# Fitting a nanobody to a bacterial beta propeller repeat

A glutamate sits in a loop beside a patch of hydrophobic side chains, bringing a negative charge to a largely greasy site. The target is a bacterial WD40-like beta propeller repeat, and the binder is a 119-residue nanobody. Every structure and outcome here is a computed prediction, with no laboratory measurement behind it.

Target sequence: MSAAVNQGKYIAHPFVAPDESYLMWDAEKDGESTPDIYISFRQQDGSWGEAINMGDTINTPLYEQRPKVTPDGKYLFFWKGDVKTRDDGSRYVVGSPYWVDAKIIETLRPKE

Starting nanobody: QVKLQESGGGLVQPGESLTLSCAVSVRGSVIYRMGWYRQAPGKQREMVASINLNGRTIYLDSVKGRFTVSRDNTKNTVKLQMNSLKPEDTAIYYCNAQVFFISGVLSYWGQGTQVTVSS

Here is the predicted structure of the unmutated complex.
Amino acid sequence: MSAAVNQGKYIAHPFVAPDESYLMWDAEKDGESTPDIYISFRQQDGSWGEAINMGDTINTPLYEQRPKVTPDGKYLFFWKGDVKTRDDGSRYVVGSPYWVDAKIIETLRPKE
Amino acid sequence: QVKLQESGGGLVQPGESLTLSCAVSVRGSVIYRMGWYRQAPGKQREMVASINLNGRTIYLDSVKGRFTVSRDNTKNTVKLQMNSLKPEDTAIYYCNAQVFFISGVLSYWGQGTQVTVSS
């Protein structure tokens, strides 16, 4: 997949695992979709694996952004937002924090 | 599109200093790690120094204490301050940036800048 495929996409709010064994971020596919949360795991040669969509437990048609894992490693927090439109056509986002057990990260880790 | 523009190389005497700079142009994304690699004739390219978006640094053992890497996340610029230069530091120095994309984290390279430390 080339850099041109990702042109015009929205990628933000990275979280770096304390041991740098994985990275999470939010990204908007094709500019017309809502942001989803993705994860990449560091491979044995030090390179980063392909991005994995974190799945339906976390990602919905709403905005999912700003992933973070608590310092104790127990919880994965993220922001979930719904886009609203004012009468004048302008947009704003209404949202709140959500969390799940951080064990979901290990269920996504590629097996050797 | 990601573009890297390096500057600051040159010819110096042993014990002198140089500052390398690299500006990374990227739109719609964030740079995870920025850094410097070098390659001398007949040798493999080796990592010299790198710094992630949180400021965590990694250095080649032989440059620790002499070289300092830093980044400006607002300007997407990485710098390498090279002090106490030795003939062994002579090499082409390459800027590297690892950038978040929807497909994963991708690596981009500059064209390189020559650093020569005369004997």
């Amino acid at each position: 997949m080339s850099a041109a495929v990702n042109q015009g996409k929205y990628i933000a709010h990275p979280f770096v695992a304390p041991d740098e064994s994985y990275l999470m971020w939010d990204a908007e596919k094709d500019g017309e979709s809502t942001p989803d949360i993705y994860i990449s795991f560091r491979q044995q040669d030090g390179s980063w694996g392909e991005a994995i969509n974190m799945g339906d437990t976390i990602n919905t048609p709403l905005y999912e952004q700003r992933p973070k894992v608590t310092p104790d490693g127990k919880y994965l927090f993220f922001w979930k937002g719904d886009v609203k439109t004012r009468d004048d056509g302008s947009r704003y986002v209404v949202g709140s924090p959500y969390w799940v057990d951080a064990k979901i990260i290990e269920t996504l880790r590629p097996k050797e | 599109q990601v573009k890297l523009q390096e500057s600051g190389g040159g010819l110096v005497q042993p014990g002198e200093s140089l500052t390398l700079s690299c500006a990374v142009s990227v739109r719609g994304s964030v740079i995870y790690r920025m850094g410097w690699y070098r390659q001398a004739p007949g040798k493999q390219r080796e990592m010299v120094a790198s710094i992630n978006l949180n400021g965590r640094t990694i250095y080649l053992d032989s440059v620790k204490g002499r070289f300092t890497v830093s980044r400006d996340n607002t300007k997407n610029t990485v710098k390498l301050q090279m002090n106490s230069l030795k003939p062994e530091d002579t090499a082409i120095y390459y800027c590297n940036a690892q950038v978040f994309f929807i497909s994963g984290v991708l690596s981009y390279w500059g064209q390189g800048t020559q650093v020569t430390v005369s004997s």

Numbering runs sequentially along each chain, without an antibody scheme. The glutamate is the target's Glu20, initially met by the nanobody's Tyr32, Arg33 and Asn52. The patch includes the target's Ile11, Pro14, Val16, Leu23, Trp25 and Trp48. Each step mutates the current lead, the best nanobody so far, and is compared with it.

## Step 1

Q: What does p.Ile102Gly do in CDR3?

A: It is predicted to be neutral, so the starting design remains the lead. Isoleucine rests against the target's Lys9, Ala27, Lys29 and Tyr38, whereas glycine only grazes Trp25 and Ala27. The pose shifts, and the nanobody's Gly28 and Ser103 lose backbone hydrogen bonds to the target. The contacts do not explain why this costs so little.

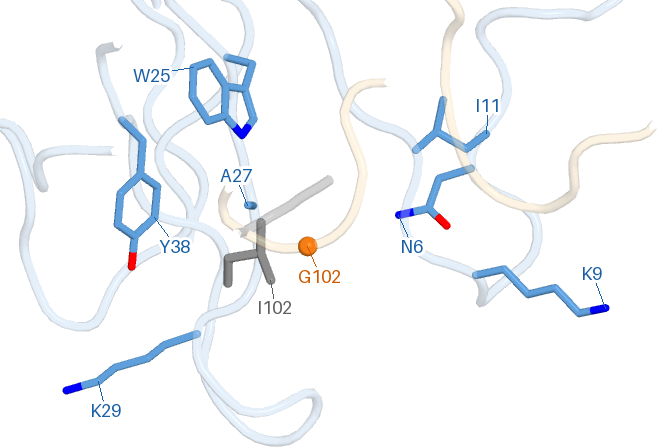
p.Ile102Gly near the target's Lys9, Ala27, Lys29 and Tyr38, with the old side chain gray, the new one orange and target residues blue. Throughout, dashed lines are the polar contacts of just the one model drawn; the discussion ignores those that don't recur across predictions.

## Step 2

Q: How does p.Ser29Phe + p.Tyr32Ile + p.Ile102Leu + p.Gly104Asn fare?

A: The calculation strongly disfavors it, and the set is dropped. No reliable pose emerges. In CDR1, Ser29 originally touches the target's Ile11, and Tyr32 reaches both the hydrophobic patch and Glu20. Isoleucine cannot supply tyrosine's hydroxyl, but with CDR3 also changed, no single mutation can be blamed.

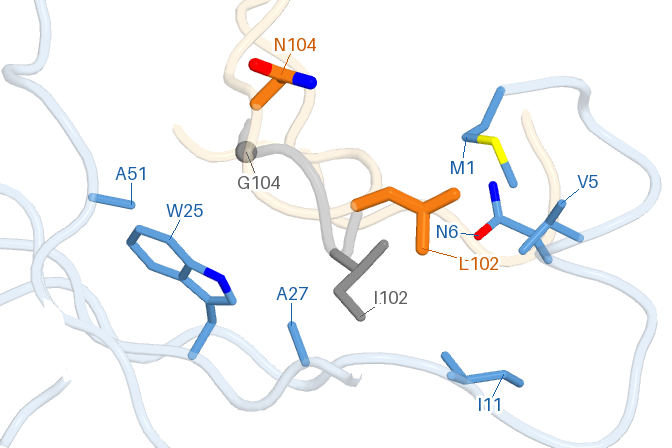
p.Ile102Leu and p.Gly104Asn with the target's Ile11, Trp25, Ala27 and Ala51.

## Step 3

Q: What about p.Tyr108Lys, at the end of CDR3?

A: Predicted binding is about the same, and the lead is unchanged. Neither tyrosine nor lysine makes lasting contact with the target, which probably explains why trading a ring for a charge matters so little.

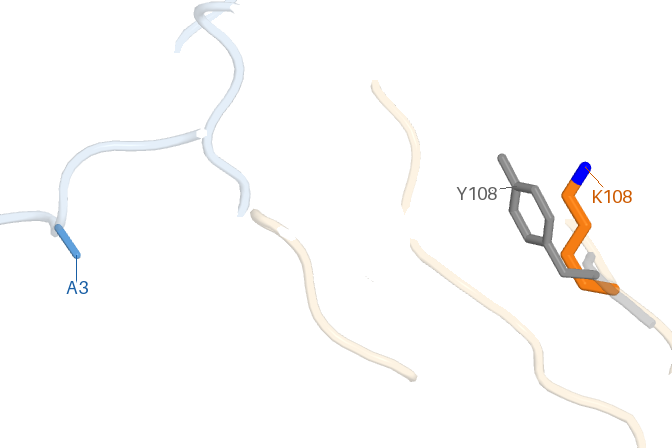
p.Tyr108Lys with the target's Ala3.

## Step 4

Q: What follows from p.Phe101Gln in CDR3?

A: The mutation is predicted to be advantageous and enters the current lead. Phenylalanine leans on the target's polar Asn6, while glutamine just brushes Ile11 and Trp25. The nanobody's neighboring Ile102 gains contact with the target's Ile11, so the benefit may come from how the loop settles.

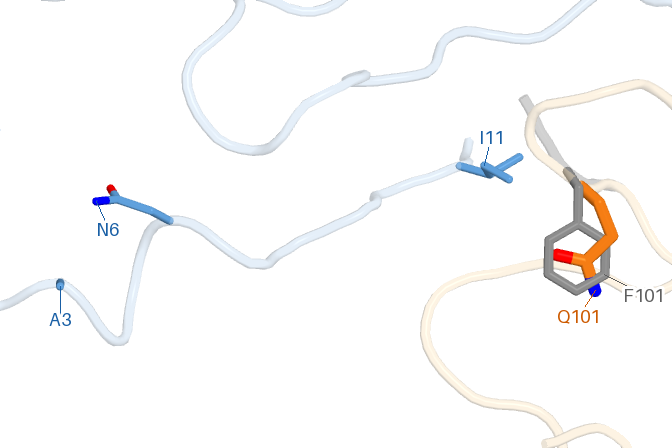
p.Phe101Gln with the target's Ala3, Asn6 and Ile11.

## Step 5

Q: How does the calculation treat p.Leu53Arg + p.Asn54Arg + p.Arg56Tyr + p.Gly104Asp?

A: Predicted binding is much weaker, so none is kept. The variant has no dependable pose. In the lead, CDR2's Leu53 covers the target's Pro14 and Val16, Asn54 skims Val16, and Arg56 hydrogen-bonds to the backbone of Pro18. Arginines plausibly suit this nonpolar surface poorly, though the changes at 56 and in CDR3 could also contribute.

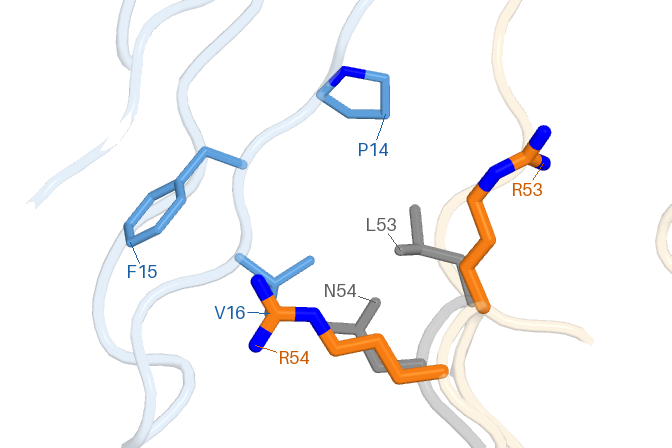
p.Leu53Arg and p.Asn54Arg, laid onto the earlier design's pose, with the target's Pro14, Phe15 and Val16.

## Step 6

Q: What does p.Ile102Leu do on its own?

A: It is favored by the calculation and joins the current lead. Isoleucine contacts the target's Lys9, Ile11 and Lys29, and leucine keeps Lys9 and Ile11. Either can lie along the hydrocarbon part of a lysine, and the contacts offer no clear reason for the gain.

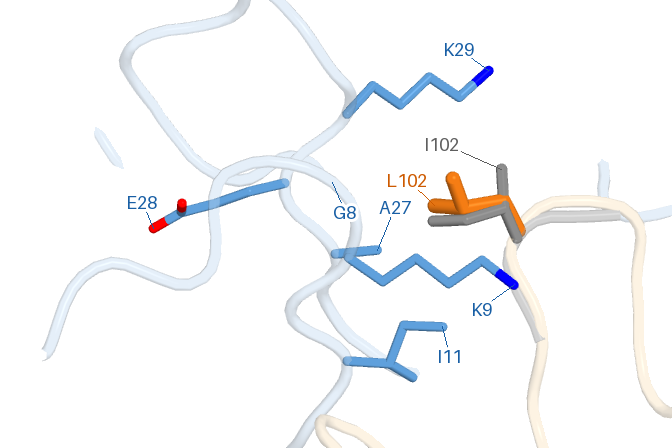
p.Ile102Leu with the target's Lys9, Ile11 and Lys29.

## Step 7

Q: What happens with p.Val105Leu in CDR3?

A: This is expected to hurt considerably and is set aside. Valine touches the target's Trp48, and leucine reaches Leu23 as well. Elsewhere, the nanobody's Arg56 gains a salt bridge to the target's Glu20, while its Ser29 loses contact with Ile11. The longer side chain may disturb the fit in this background, but the contacts hardly account for so large a drop.

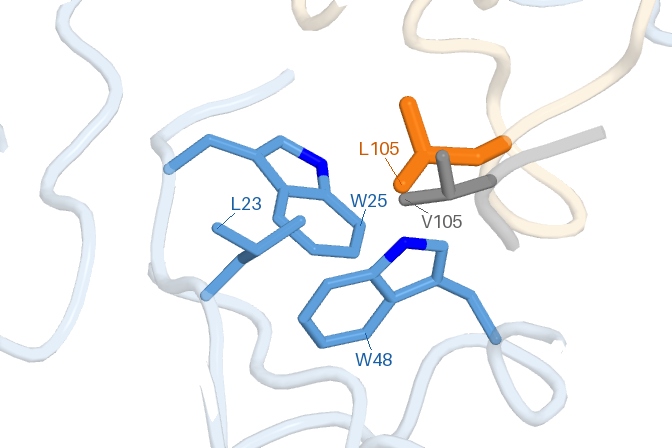
p.Val105Leu with the target's Leu23, Trp25 and Trp48.

## Step 8

Q: How does p.Ser29Asp play out in CDR1?

A: It is predicted to be highly damaging, and serine stays. Serine sits against the target's Ile11, but aspartate finds no stable partner. The backbone hydrogen bond from the nanobody's Gly28 to Ile11 also disappears, although its Val105 picks up the target's Leu23. A carboxylate is probably a poor neighbor for isoleucine.

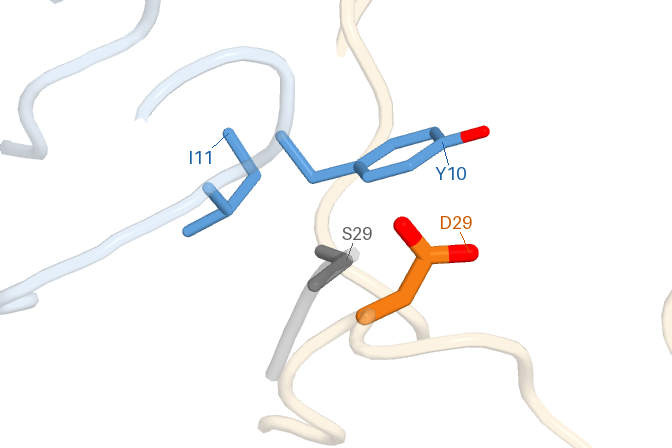
p.Ser29Asp with the target's Tyr10 and Ile11.

## Step 9

Q: And p.Ser29Leu, at the same position?

A: Leucine is predicted to be strongly deleterious too, and is discarded. It makes only glancing contact with the target's Ile11, and the nanobody's Gly28 again loses its backbone bond. Since charged and hydrophobic replacements both fare badly, serine's small size may be what lets this loop lie close to the target's strand.

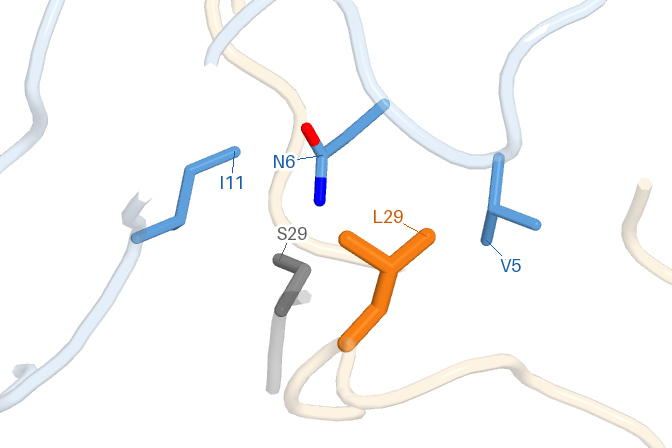
p.Ser29Leu with the target's Val5, Asn6 and Ile11.

## Step 10

Q: What is the effect of p.Phe100Gly in CDR3?

A: Predicted binding is far weaker, so the lead stands. Phenylalanine nestles among the target's Ile11, Pro14, Leu23 and Trp25, and with glycine the model cannot place the nanobody convincingly. Removing the side chain probably leaves this hydrophobic center unfilled and loosens the loop.

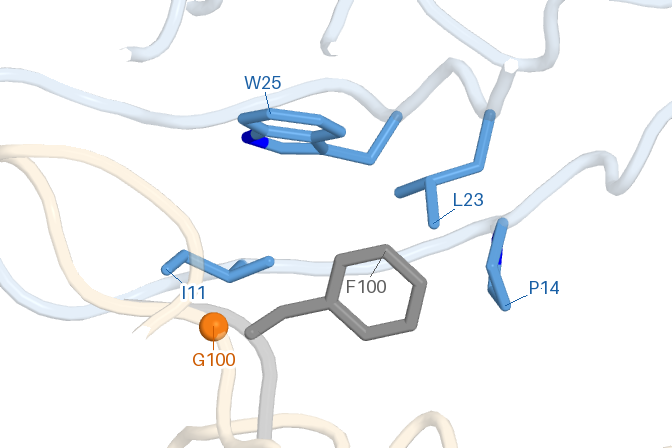
p.Phe100Gly with the target's Ile11, Pro14, Leu23 and Trp25.

## Step 11

Q: Where does p.Leu53Ile leave the design?

A: The swap is predicted to be tolerated, without displacing the lead. Leucine lies against the target's Pro14 and Val16, and isoleucine meets them more lightly. Keeping a nonpolar side chain of this size seems sufficient for this part of CDR2.

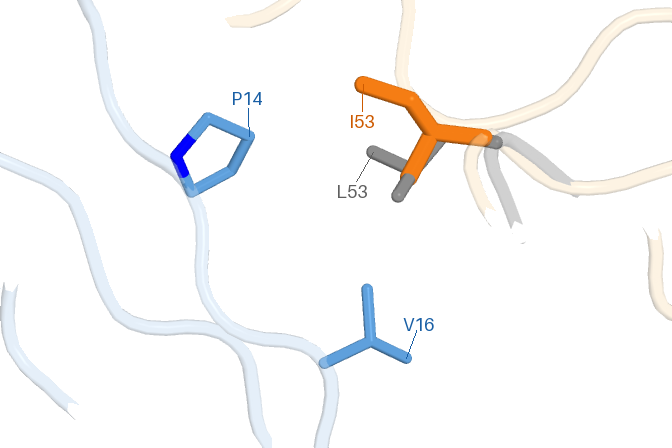
p.Leu53Ile with the target's Pro14 and Val16.

## Step 12

Q: What comes of p.Arg56Lys in CDR2?

A: The calculation is indifferent, and arginine is retained. Its hydrogen bond to the backbone of the target's Pro18 gives way to faint lysine contacts with Pro18 and Glu20. That bond appears dispensable, at least while the positive charge remains.

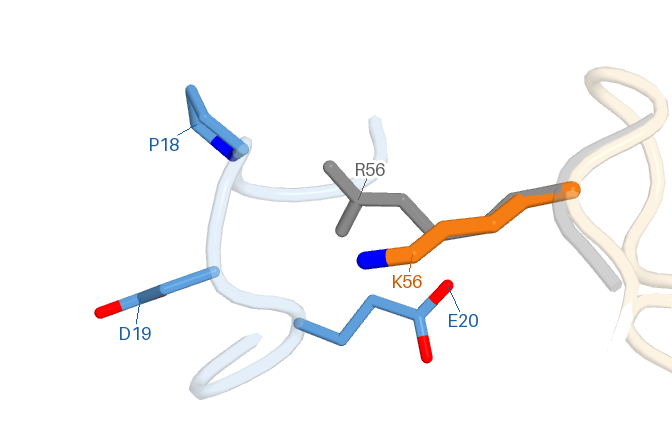
p.Arg56Lys with the target's Pro18, Asp19 and Glu20.

## Step 13

Q: How about p.Asn52Lys, also in CDR2?

A: It is heavily disfavored by the calculation and goes no further. Asparagine's hydrogen bond to the target's Glu20 becomes a lysine salt bridge, and the nanobody's Arg56 gains one too, while its Arg33 loses its own. The nanobody's Leu53 and Phe100 also let go of the target's Val16 and Ile11, respectively, though Leu102 gains Tyr38. The long lysine may reach its partner at the expense of hydrophobic fit.

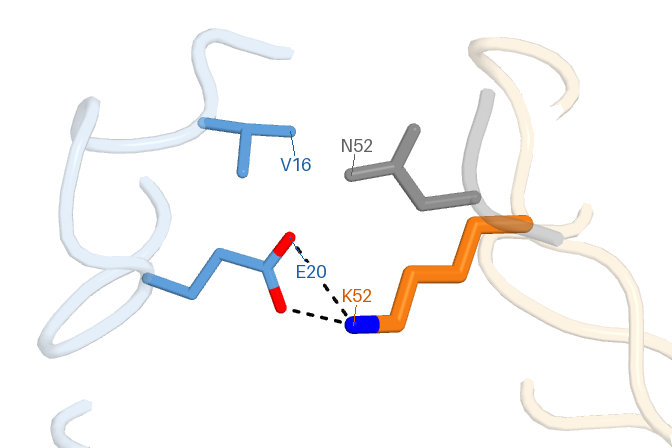
p.Asn52Lys with the target's Val16 and Glu20.

## Step 14

Q: What does p.Asn54Val + p.Gln98Glu + p.Phe100Ile + p.Val105Leu produce?

A: Predicted binding is stronger, and the whole set enters the current lead. In CDR2, Val54 settles onto the target's Val16, which asparagine only skimmed. In CDR3, Glu98 grazes the target's Trp48 just as glutamine did. Ile100 keeps the target's Ile11, Leu23 and Trp25 but gives up Pro14, while Leu105 extends from Trp48 to Leu23 and Trp25. The nanobody's Val30 also gains the target's Ala12.

Leu105 alone was predicted to hurt badly, so context matters. Perhaps the smaller residue at 100 makes room for it, but no mutation here can be credited individually.

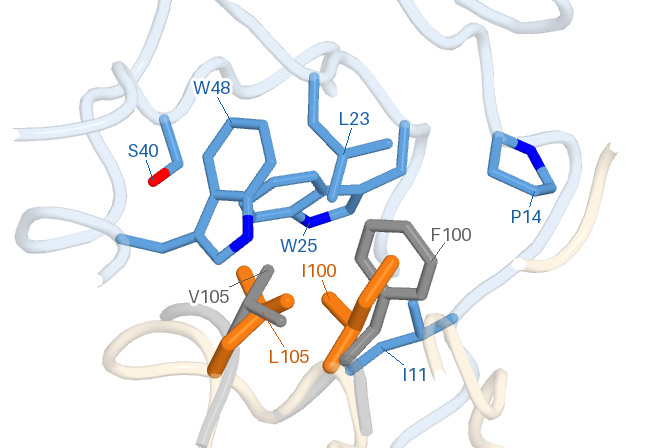
p.Phe100Ile and p.Val105Leu with the target's Ile11, Leu23, Trp25 and Trp48.

## Step 15

Q: What does the reversal p.Leu102Ile do now?

A: It is predicted to be neutral, and leucine stays. Both side chains contact the target's Lys9, Ile11 and Lys29. With isoleucine, the nanobody's Arg33 also comes near the target's like-charged Arg42. Leucine's earlier edge apparently depends on the surrounding sequence.

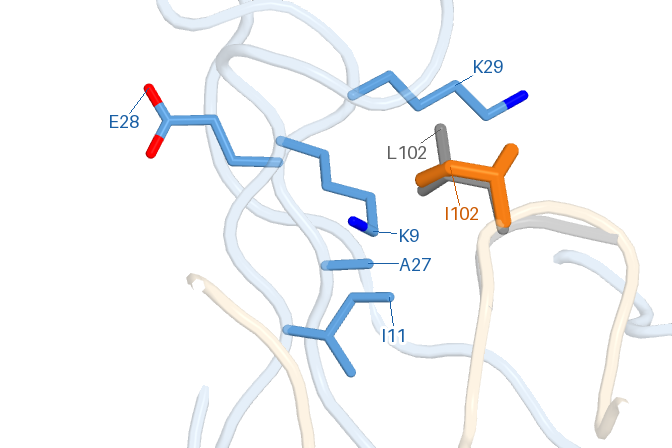
p.Leu102Ile with the target's Lys9, Ile11 and Lys29.

## Step 16

Q: What is the result of p.Tyr32Thr in CDR1?

A: The mutation is expected to hurt severely and is not kept. Tyrosine lies against the target's Val16, Leu23 and Trp48 while hydrogen-bonding to Glu20, and threonine yields no trustworthy pose. Threonine has a hydroxyl too, but probably lacks the reach and ring surface to serve both roles.

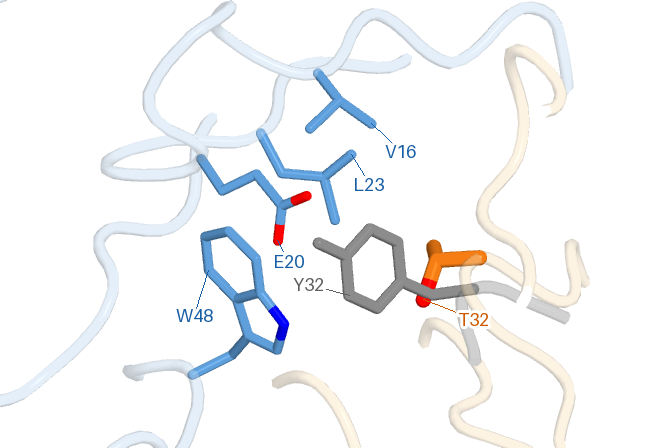
p.Tyr32Thr with the target's Val16, Glu20, Leu23 and Trp48.

## The resulting nanobody

The best design comes from step 14 and carries p.Asn54Val + p.Gln98Glu + p.Phe100Ile + p.Phe101Gln + p.Ile102Leu + p.Val105Leu. The calculation strongly favors it over the start and models its interface with confidence.

Final sequence: QVKLQESGGGLVQPGESLTLSCAVSVRGSVIYRMGWYRQAPGKQREMVASINLVGRTIYLDSVKGRFTVSRDNTKNTVKLQMNSLKPEDTAIYYCNAEVIQLSGLLSYWGQGTQVTVSS

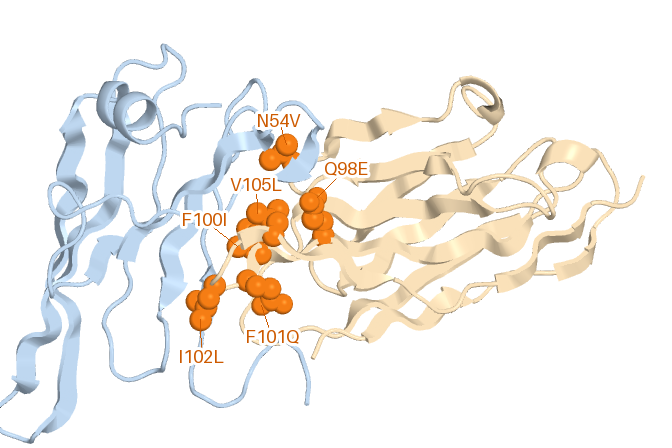
The whole final complex, with the target pale blue, the nanobody pale orange and side chains that differ from the start as orange spheres.

## What this target wants

The predictions favor hydrophobic cover over the target's Ile11, Leu23, Trp25 and Trp48, supplied by the nanobody's Ile100 and Leu105, which arrived together. Aliphatic residues at nanobody positions 30, 53 and 54 extend that cover across the target's Pro14 and Val16. Tyrosine is preferred at 32, where it links the patch to the target's Glu20, which also engages the nanobody's Asn52 and Arg56.

At the other edge, the predictions favor serine at 29 and glutamine at 101, both hydrogen-bonded to the target's Lys9 in the final model. The nanobody's Gly28 and Ser103 add backbone bonds to the target's Ile11 and Ala51. Position 102 accepts leucine or isoleucine, and 108 tolerates lysine.

The calculation argues against larger residues at 29, a shorter one at 32, lysine at 52, glycine at 100, and leucine at 105 without accompanying changes. An added salt bridge or hydrophobic contact is no guarantee of stronger predicted binding when the fit loosens elsewhere.